# Side-chain swaps in a minibinder against a cold-shock domain

The target, from a cold-shock DNA-binding domain protein: MQATVSRYDEASRSGTVLTDTGVEYPFSAGEMAGTPVRSFRTGQRVRIETSGSGAGTVISKIDFITLH

The starting minibinder, 79 residues long: GNEHEGDFDPADLLIFFRIVARRVRRAAAAGEPPSPSTRRLLRTALRLARENRRSMRRLGTARQRREFRRLVRLFRRAA

Folding the sequences together gives this model.
């Protein structure tokens, strides 16, 4: 699904995304498989995958989107 | 530029803005102040508006530019 990075802290390599459906999820770039080693920025468009359900939903993957 | 950084797209910026606006309007309809998380999203939206004002003026359609201005006014009032 598509989302926008709404907060990112470079020191902890963690932040939040706001999905296009209006849900915020936290993420930690250092803990996710396939996550780029470079930093994210606020406003960055991303594609995410989630796992789990309800309150246990977590981001399992986050990738950049090219907007051209 | 960095190949993995998103380029500006007026439509994508407005997607984010509409989501933030919906949160602001829901709080108002419930008679509640915006939550701390909504206030943080408002600050992010206003920062993005500042950073992308020229790009929206240059690349947005007339409708997109009008919506951008309308939503920025909403965020300023709610912030």
């Amino acid at each position: 699904m598509q989302a926008t990075v709404s907060r990112y802290d470079e020191a902890s390599r963690s932040g939040t995304v706001l999905t296009d459906t209006g849900v915020e999820y936290p993420f930690s770039a250092g803990e996710m498989a396939g996550t780029p080693v470079r930093s994210f920025r606020t406003g960055q468009r991303v594609r995410i995958e989630t796992s789990g359900s309800g309150a246990g939903t977590v981001i399992s993957k986050i990738d950049f989107i090219t907007l051209h | 530029g960095n190949e993995h950084e998103g380029d500006f797209d007026p439509a994508d910026l407005l997607i984010f803005f509409r989501i933030v606006a919906r949160r602001v309007r829901r709080a108002a309809a419930a008679g509640e102040p915006p939550s701390p998380s909504t206030r943080r999203l408002l600050r992010t939206a206003l920062r993005l508006a500042r950073e992308n004002r020229r790009s929206m003026r240059r690349l947005g359609t007339a409708r997109q530019r009008r919506e951008f201005r309308r939503l920025v006014r909403l965020f300023r009032r709610a912030a």

The site spreads across the target's strands, including T4, S6, L18, E24, G43 and R45, and onto loops carrying D20, R41 and T42. The binder faces it with an N-terminal loop and two helices. The first helix presents D12, I15, F16, I19 and R23, and the second presents R40, L41, T44 and L48.

Every structure and binding effect described here is computed, not measured. Each mutant is made from the running best and compared with it, beginning with the starting design.

Mutant 1. F16L/I19A shrinks two side chains on the binder's first helix, where F16 rests on target T4 and L18, and I19 on target L18 and D20. The pair is predicted to diminish binding and is dropped. Neither new residue reaches target L18, and the binder shifts. Poorer coverage of that leucine is a likely cost, though the two swaps cannot be judged separately.

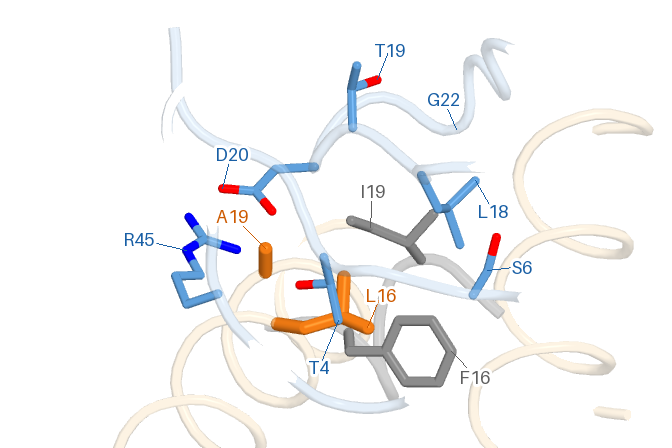
F16L/I19A near target T4, L18 and D20, with old side chains in gray, new ones in orange and target residues in blue. These views use one predicted model apiece and draw its polar contacts as dashes; the discussion ignores those that don't recur across predictions.

Mutant 2. L42V shortens a second-helix residue that has no lasting contact with the target. The predicted effect is strongly positive, and this becomes the running best. The valine makes no regular contact either. Elsewhere, binder I15 settles against target R45, and binder T44 loses its hydrogen bond to the backbone of target S6. These changes do not readily explain so large a gain.

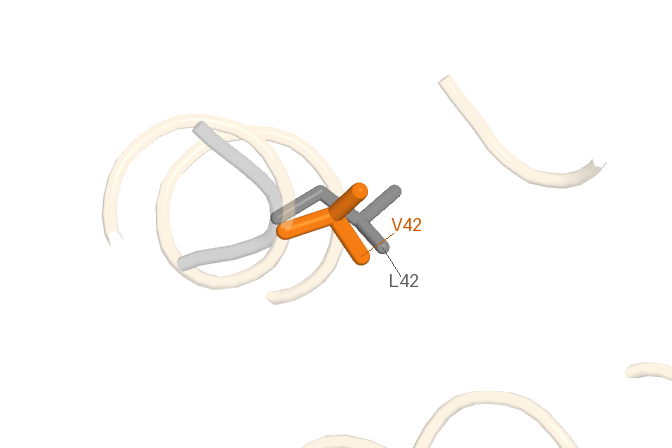
L42V, with no target residue near enough to be drawn.

Mutant 3. F16T replaces the ring lying on target T4 and L18 with a small polar side chain. By the score it is far inferior. The threonine hydrogen-bonds to target T4 but misses L18, and as the binder shifts, its I19 also leaves that leucine. A hydrogen bond seems a poor substitute for a broad nonpolar surface here.

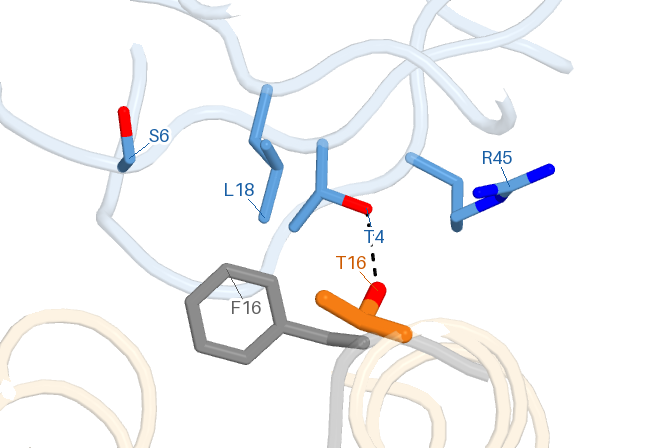
F16T beside target T4, S6, L18 and R45.

Mutant 4. E3K reverses the charge of a binder loop residue that only grazes target F64. Predicted binding is essentially unchanged, and the swap is not kept. The lysine finds no stable partner, which suggests that charge matters little at this position.

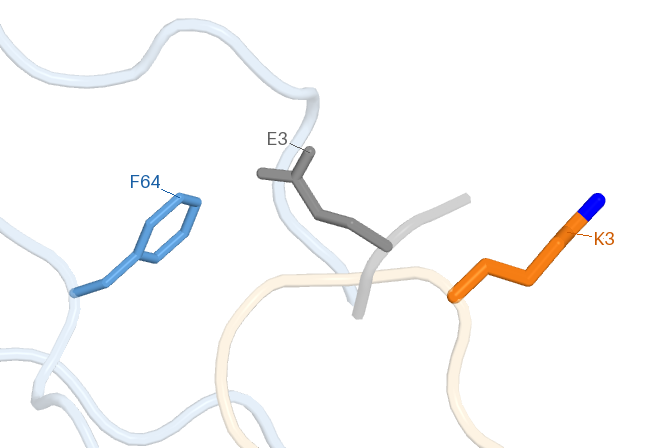
E3K with target F64.

Mutant 5. I19M puts a longer, flexible side chain where isoleucine sits against target L18 and D20. It is predicted to diminish binding sharply. The methionine touches target D20 but not L18, and the binder adopts a different pose. Both residues are hydrophobic, so shape probably matters here as well.

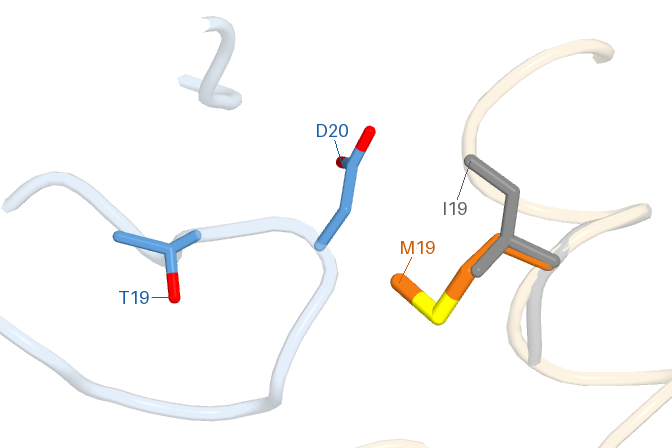
I19M near target T19 and D20, with the old binder laid onto the new pose.

Mutant 6. E3S removes the charge from the loop glutamate that brushes target F64. The predicted effect is neutral, so E3 stays. The serine lightly touches target R41, and binder F16 adds a contact with target S6, with no evident benefit from either.

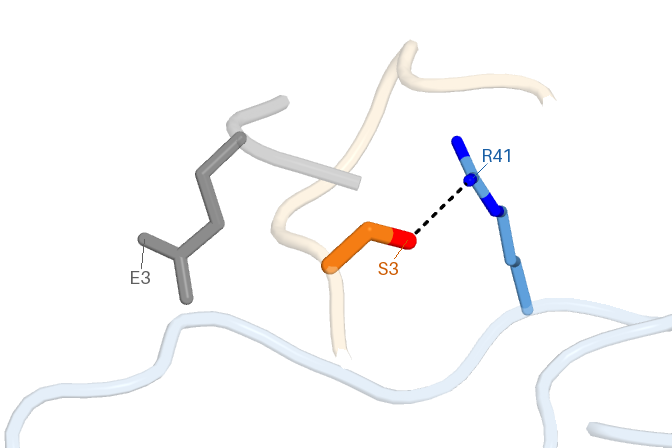
E3S near target R41, with the old binder superimposed on the new pose.

Mutant 7. F16I/L48S alters both helices, replacing the ring on target T4 and L18 and the leucine on target T42 and G43. The predicted effect is strongly negative. The binder cannot be placed with confidence, so its new contacts are unknown. Shrinking two nonpolar side chains may leave too little to seat it, but neither swap can be singled out.

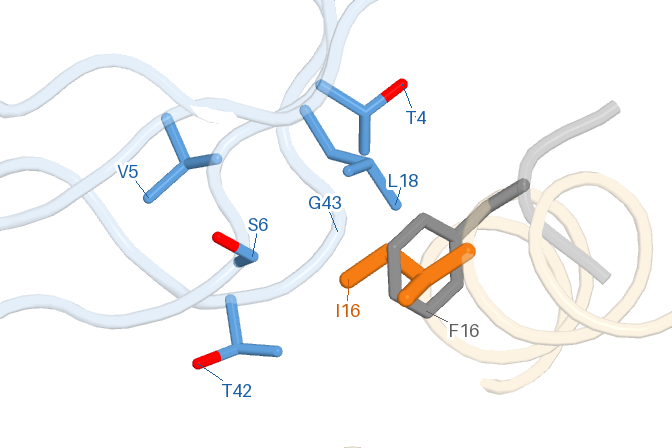
F16I with target T4, S6, L18, T42 and G43.

Mutant 8. F8L changes a binder loop residue whose ring just skims target R41. The mutant is superior by the score, and F8L joins L42V in the running best. The leucine lies against target G43. Glycine has no side chain, and its exposed backbone plausibly gives the smaller leucine a snug resting place.

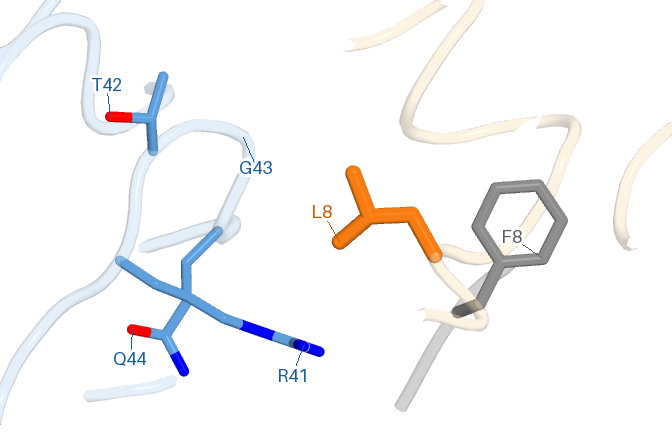
F8L alongside target R41, T42, G43 and Q44.

Mutant 9. D12T takes the negative charge off a first-helix residue that leans on target R45. Predicted binding holds about level, and D12 is retained. The threonine makes only glancing contact with target G43 and R45. Binder R23 gains a contact with target G22, while binder R47 and L48 lose theirs with target T42 and G43, respectively. An acid beside target R45 appears optional.

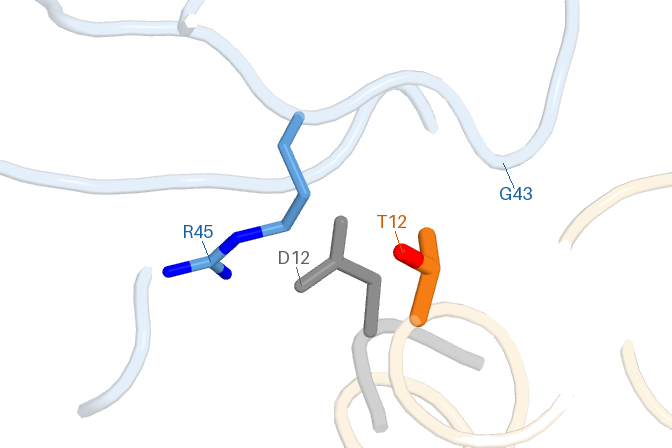
D12T next to target G43 and R45.

Mutant 10. L8Q/D12L makes the binder residue on target G43 polar and the one on target R45 nonpolar. Together they are predicted to diminish binding greatly. The glutamine scarcely reaches target G43 and L67. The new leucine does contact target R45, but binder I15 no longer does. Either a looser loop or the displacement of I15 could be responsible.

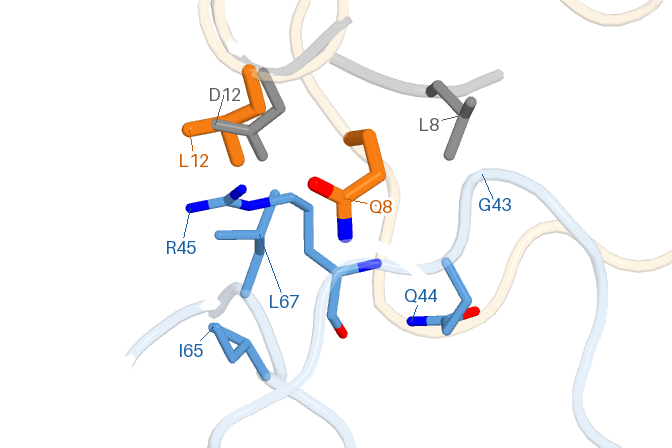
L8Q/D12L near target G43, R45 and L67, with the old binder overlaid on the new pose.

Mutant 11. I15K/I19Q puts polar side chains in place of two isoleucines, the first on target R45 and the second on target L18 and D20. The result is far inferior by the score. In a different pose, the lysine sits close to the likewise positive target R45, and the glutamine keeps target D20 but loses L18. Charge repulsion and lost hydrophobic contact are both plausible causes.

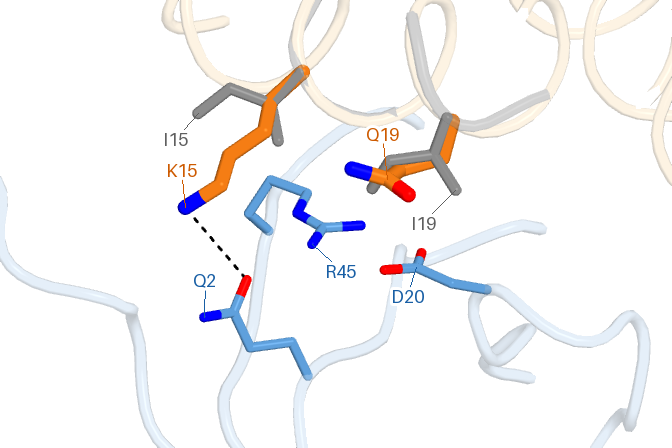
I15K/I19Q with target Q2, D20 and R45, the old binder laid onto the new pose.

Mutant 12. F16A cuts the ring, which in the running best covers target T4, S6 and L18, down to a methyl group. The predicted effect is large and negative. Alanine reaches only target T4, the binder shifts, and its L41 also comes off target L18. New hydrogen bonds from binder R47 and E51 to the target apparently cannot compensate. As with F16T, the ring seems to help hold the binder in position.

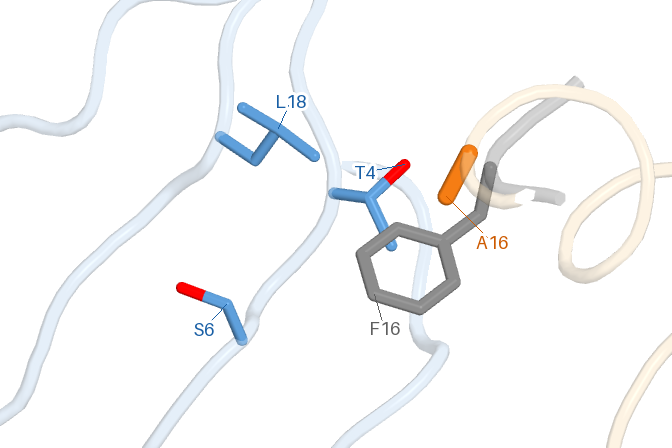
F16A facing target T4, S6 and L18.

Mutant 13. I19L/L48N moves the branch point of the side chain on target L18 and D20, and puts an amide where leucine meets target T42 and G43. The pair is predicted to diminish binding severely. Binder L19 keeps both partners, while N48 hydrogen-bonds to target T42 and leaves G43. Lost nonpolar contact at position 48 is a reasonable suspect, although the altered shape at 19 may also count.

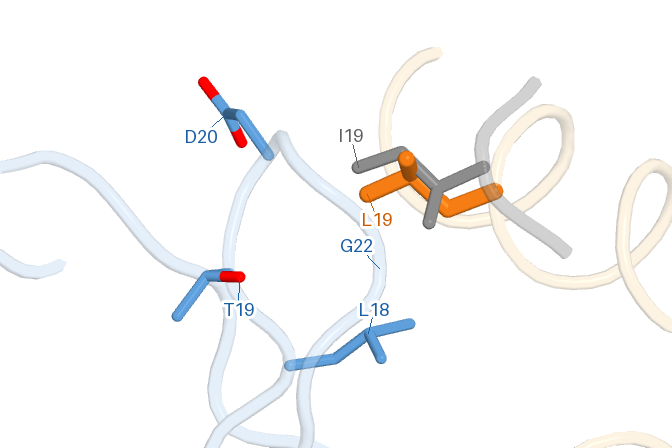
I19L among target L18, T19, D20 and G22.

Mutant 14. D9P/I19V changes a loop aspartate with no regular target partner and trims the isoleucine on target L18 and D20. This is predicted to boost binding, and both swaps enter the running best. The valine keeps both contacts, the proline gains no lasting one, and binder R47 loses its hydrogen bond to target T42. Proline may stiffen the loop, and valine shares isoleucine's branching at the beta carbon, but the gain cannot be assigned to either alone.

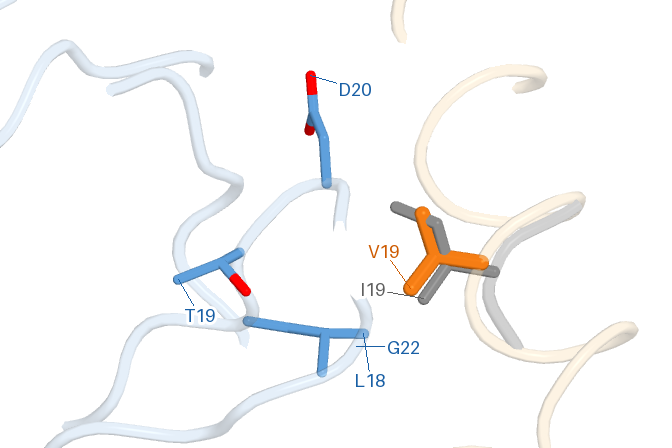
I19V among target L18, T19, D20 and G22.

Mutant 15. R22L removes a first-helix arginine that hydrogen-bonds to the backbone of target D20. By the score it is a rough tie, and R22 stays. The leucine only brushes target T21, while binder R23 comes to rest on target G22. The hydrogen bond seems dispensable, or else the new contact offsets its loss.

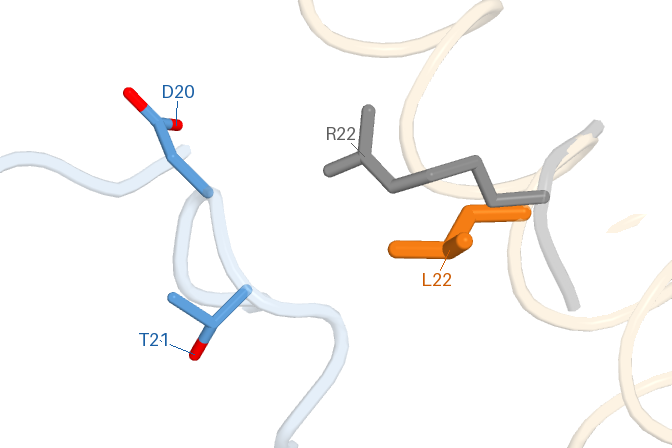
R22L near target D20 and T21.

Mutant 16. R22Y puts an aromatic ring in place of the same arginine, with its bond to the target D20 backbone. There is no appreciable predicted effect, and the running best stands. The tyrosine grazes target T21, and binder R23 again lies against target G22. This position appears to tolerate quite different side chains.

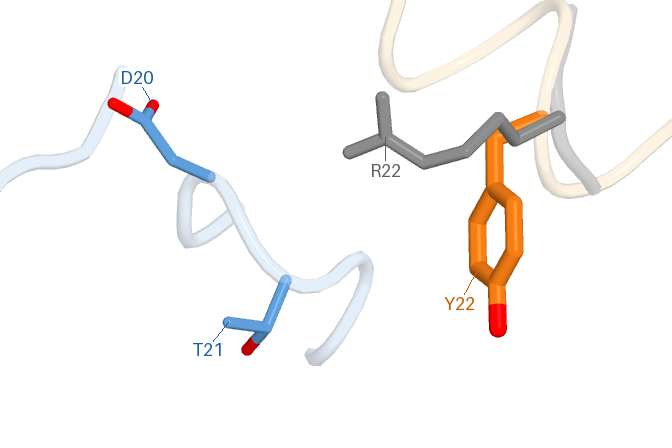
R22Y near target D20 and T21.

Mutant 17. E5D shortens an acidic binder loop residue that has no settled contact with the target. Predicted binding stays about the same, so the swap is left out. The aspartate also lacks a partner, consistent with a position that contributes little to the interface.

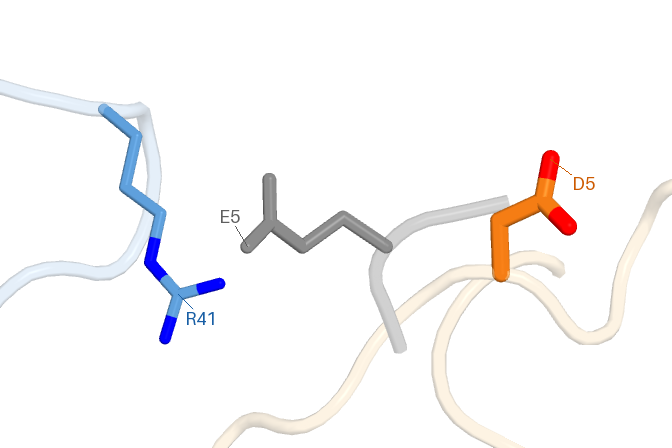
E5D with target R41.

The best design overall is mutant 14, which carries F8L/D9P/I19V/L42V: GNEHEGDLPPADLLIFFRVVARRVRRAAAAGEPPSPSTRRLVRTALRLARENRRSMRRLGTARQRREFRRLVRLFRRAA

It is far superior to the start by the score, and its interface is modelled with confidence. Alongside the nonpolar contacts, binder D7 forms a salt bridge with target R41, and binder R22 and R23 hydrogen-bond to the backbone of target D20 and G22.

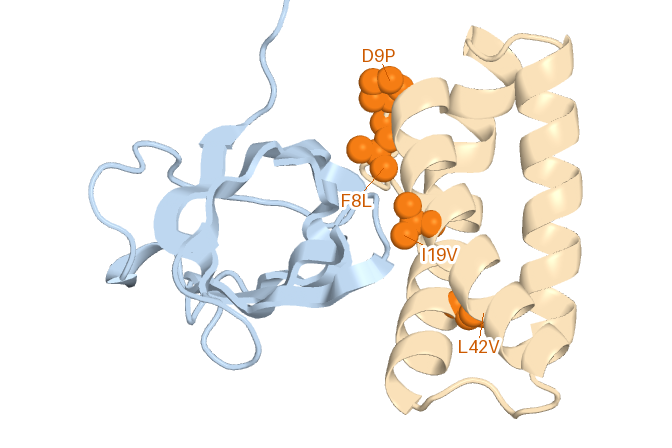
The final complex, with the target in pale blue, the binder in pale orange and the side chains that differ from the start as orange spheres.

Against this target, the predictions favor a well-fitted hydrophobic cover over target L18, supplied by binder positions 16, 19 and 41. Position 16 does best with phenylalanine, which spans target T4 and L18, and position 19 with a compact, beta-branched valine or isoleucine. Around that core, they favor leucine at 8 against target G43. On the weaker evidence of paired swaps, they also favor nonpolar residues at 15, against target R45, and at 48, against target T42. Away from direct contact, valine is preferred at binder position 42, and proline at 9 is favorable at least in combination with V19.

Binder positions 3, 5 and 22 are indifferent to the swaps tried, and 12 accepts threonine. The predictions argue against shrinking F16 or putting methionine at 19 and, less certainly, against a positive charge beside target R45 or polar residues at 8 and 48. Every mutant that trades a hydrophobic interface side chain for a polar one is predicted to bind less well, even when it gains a hydrogen bond.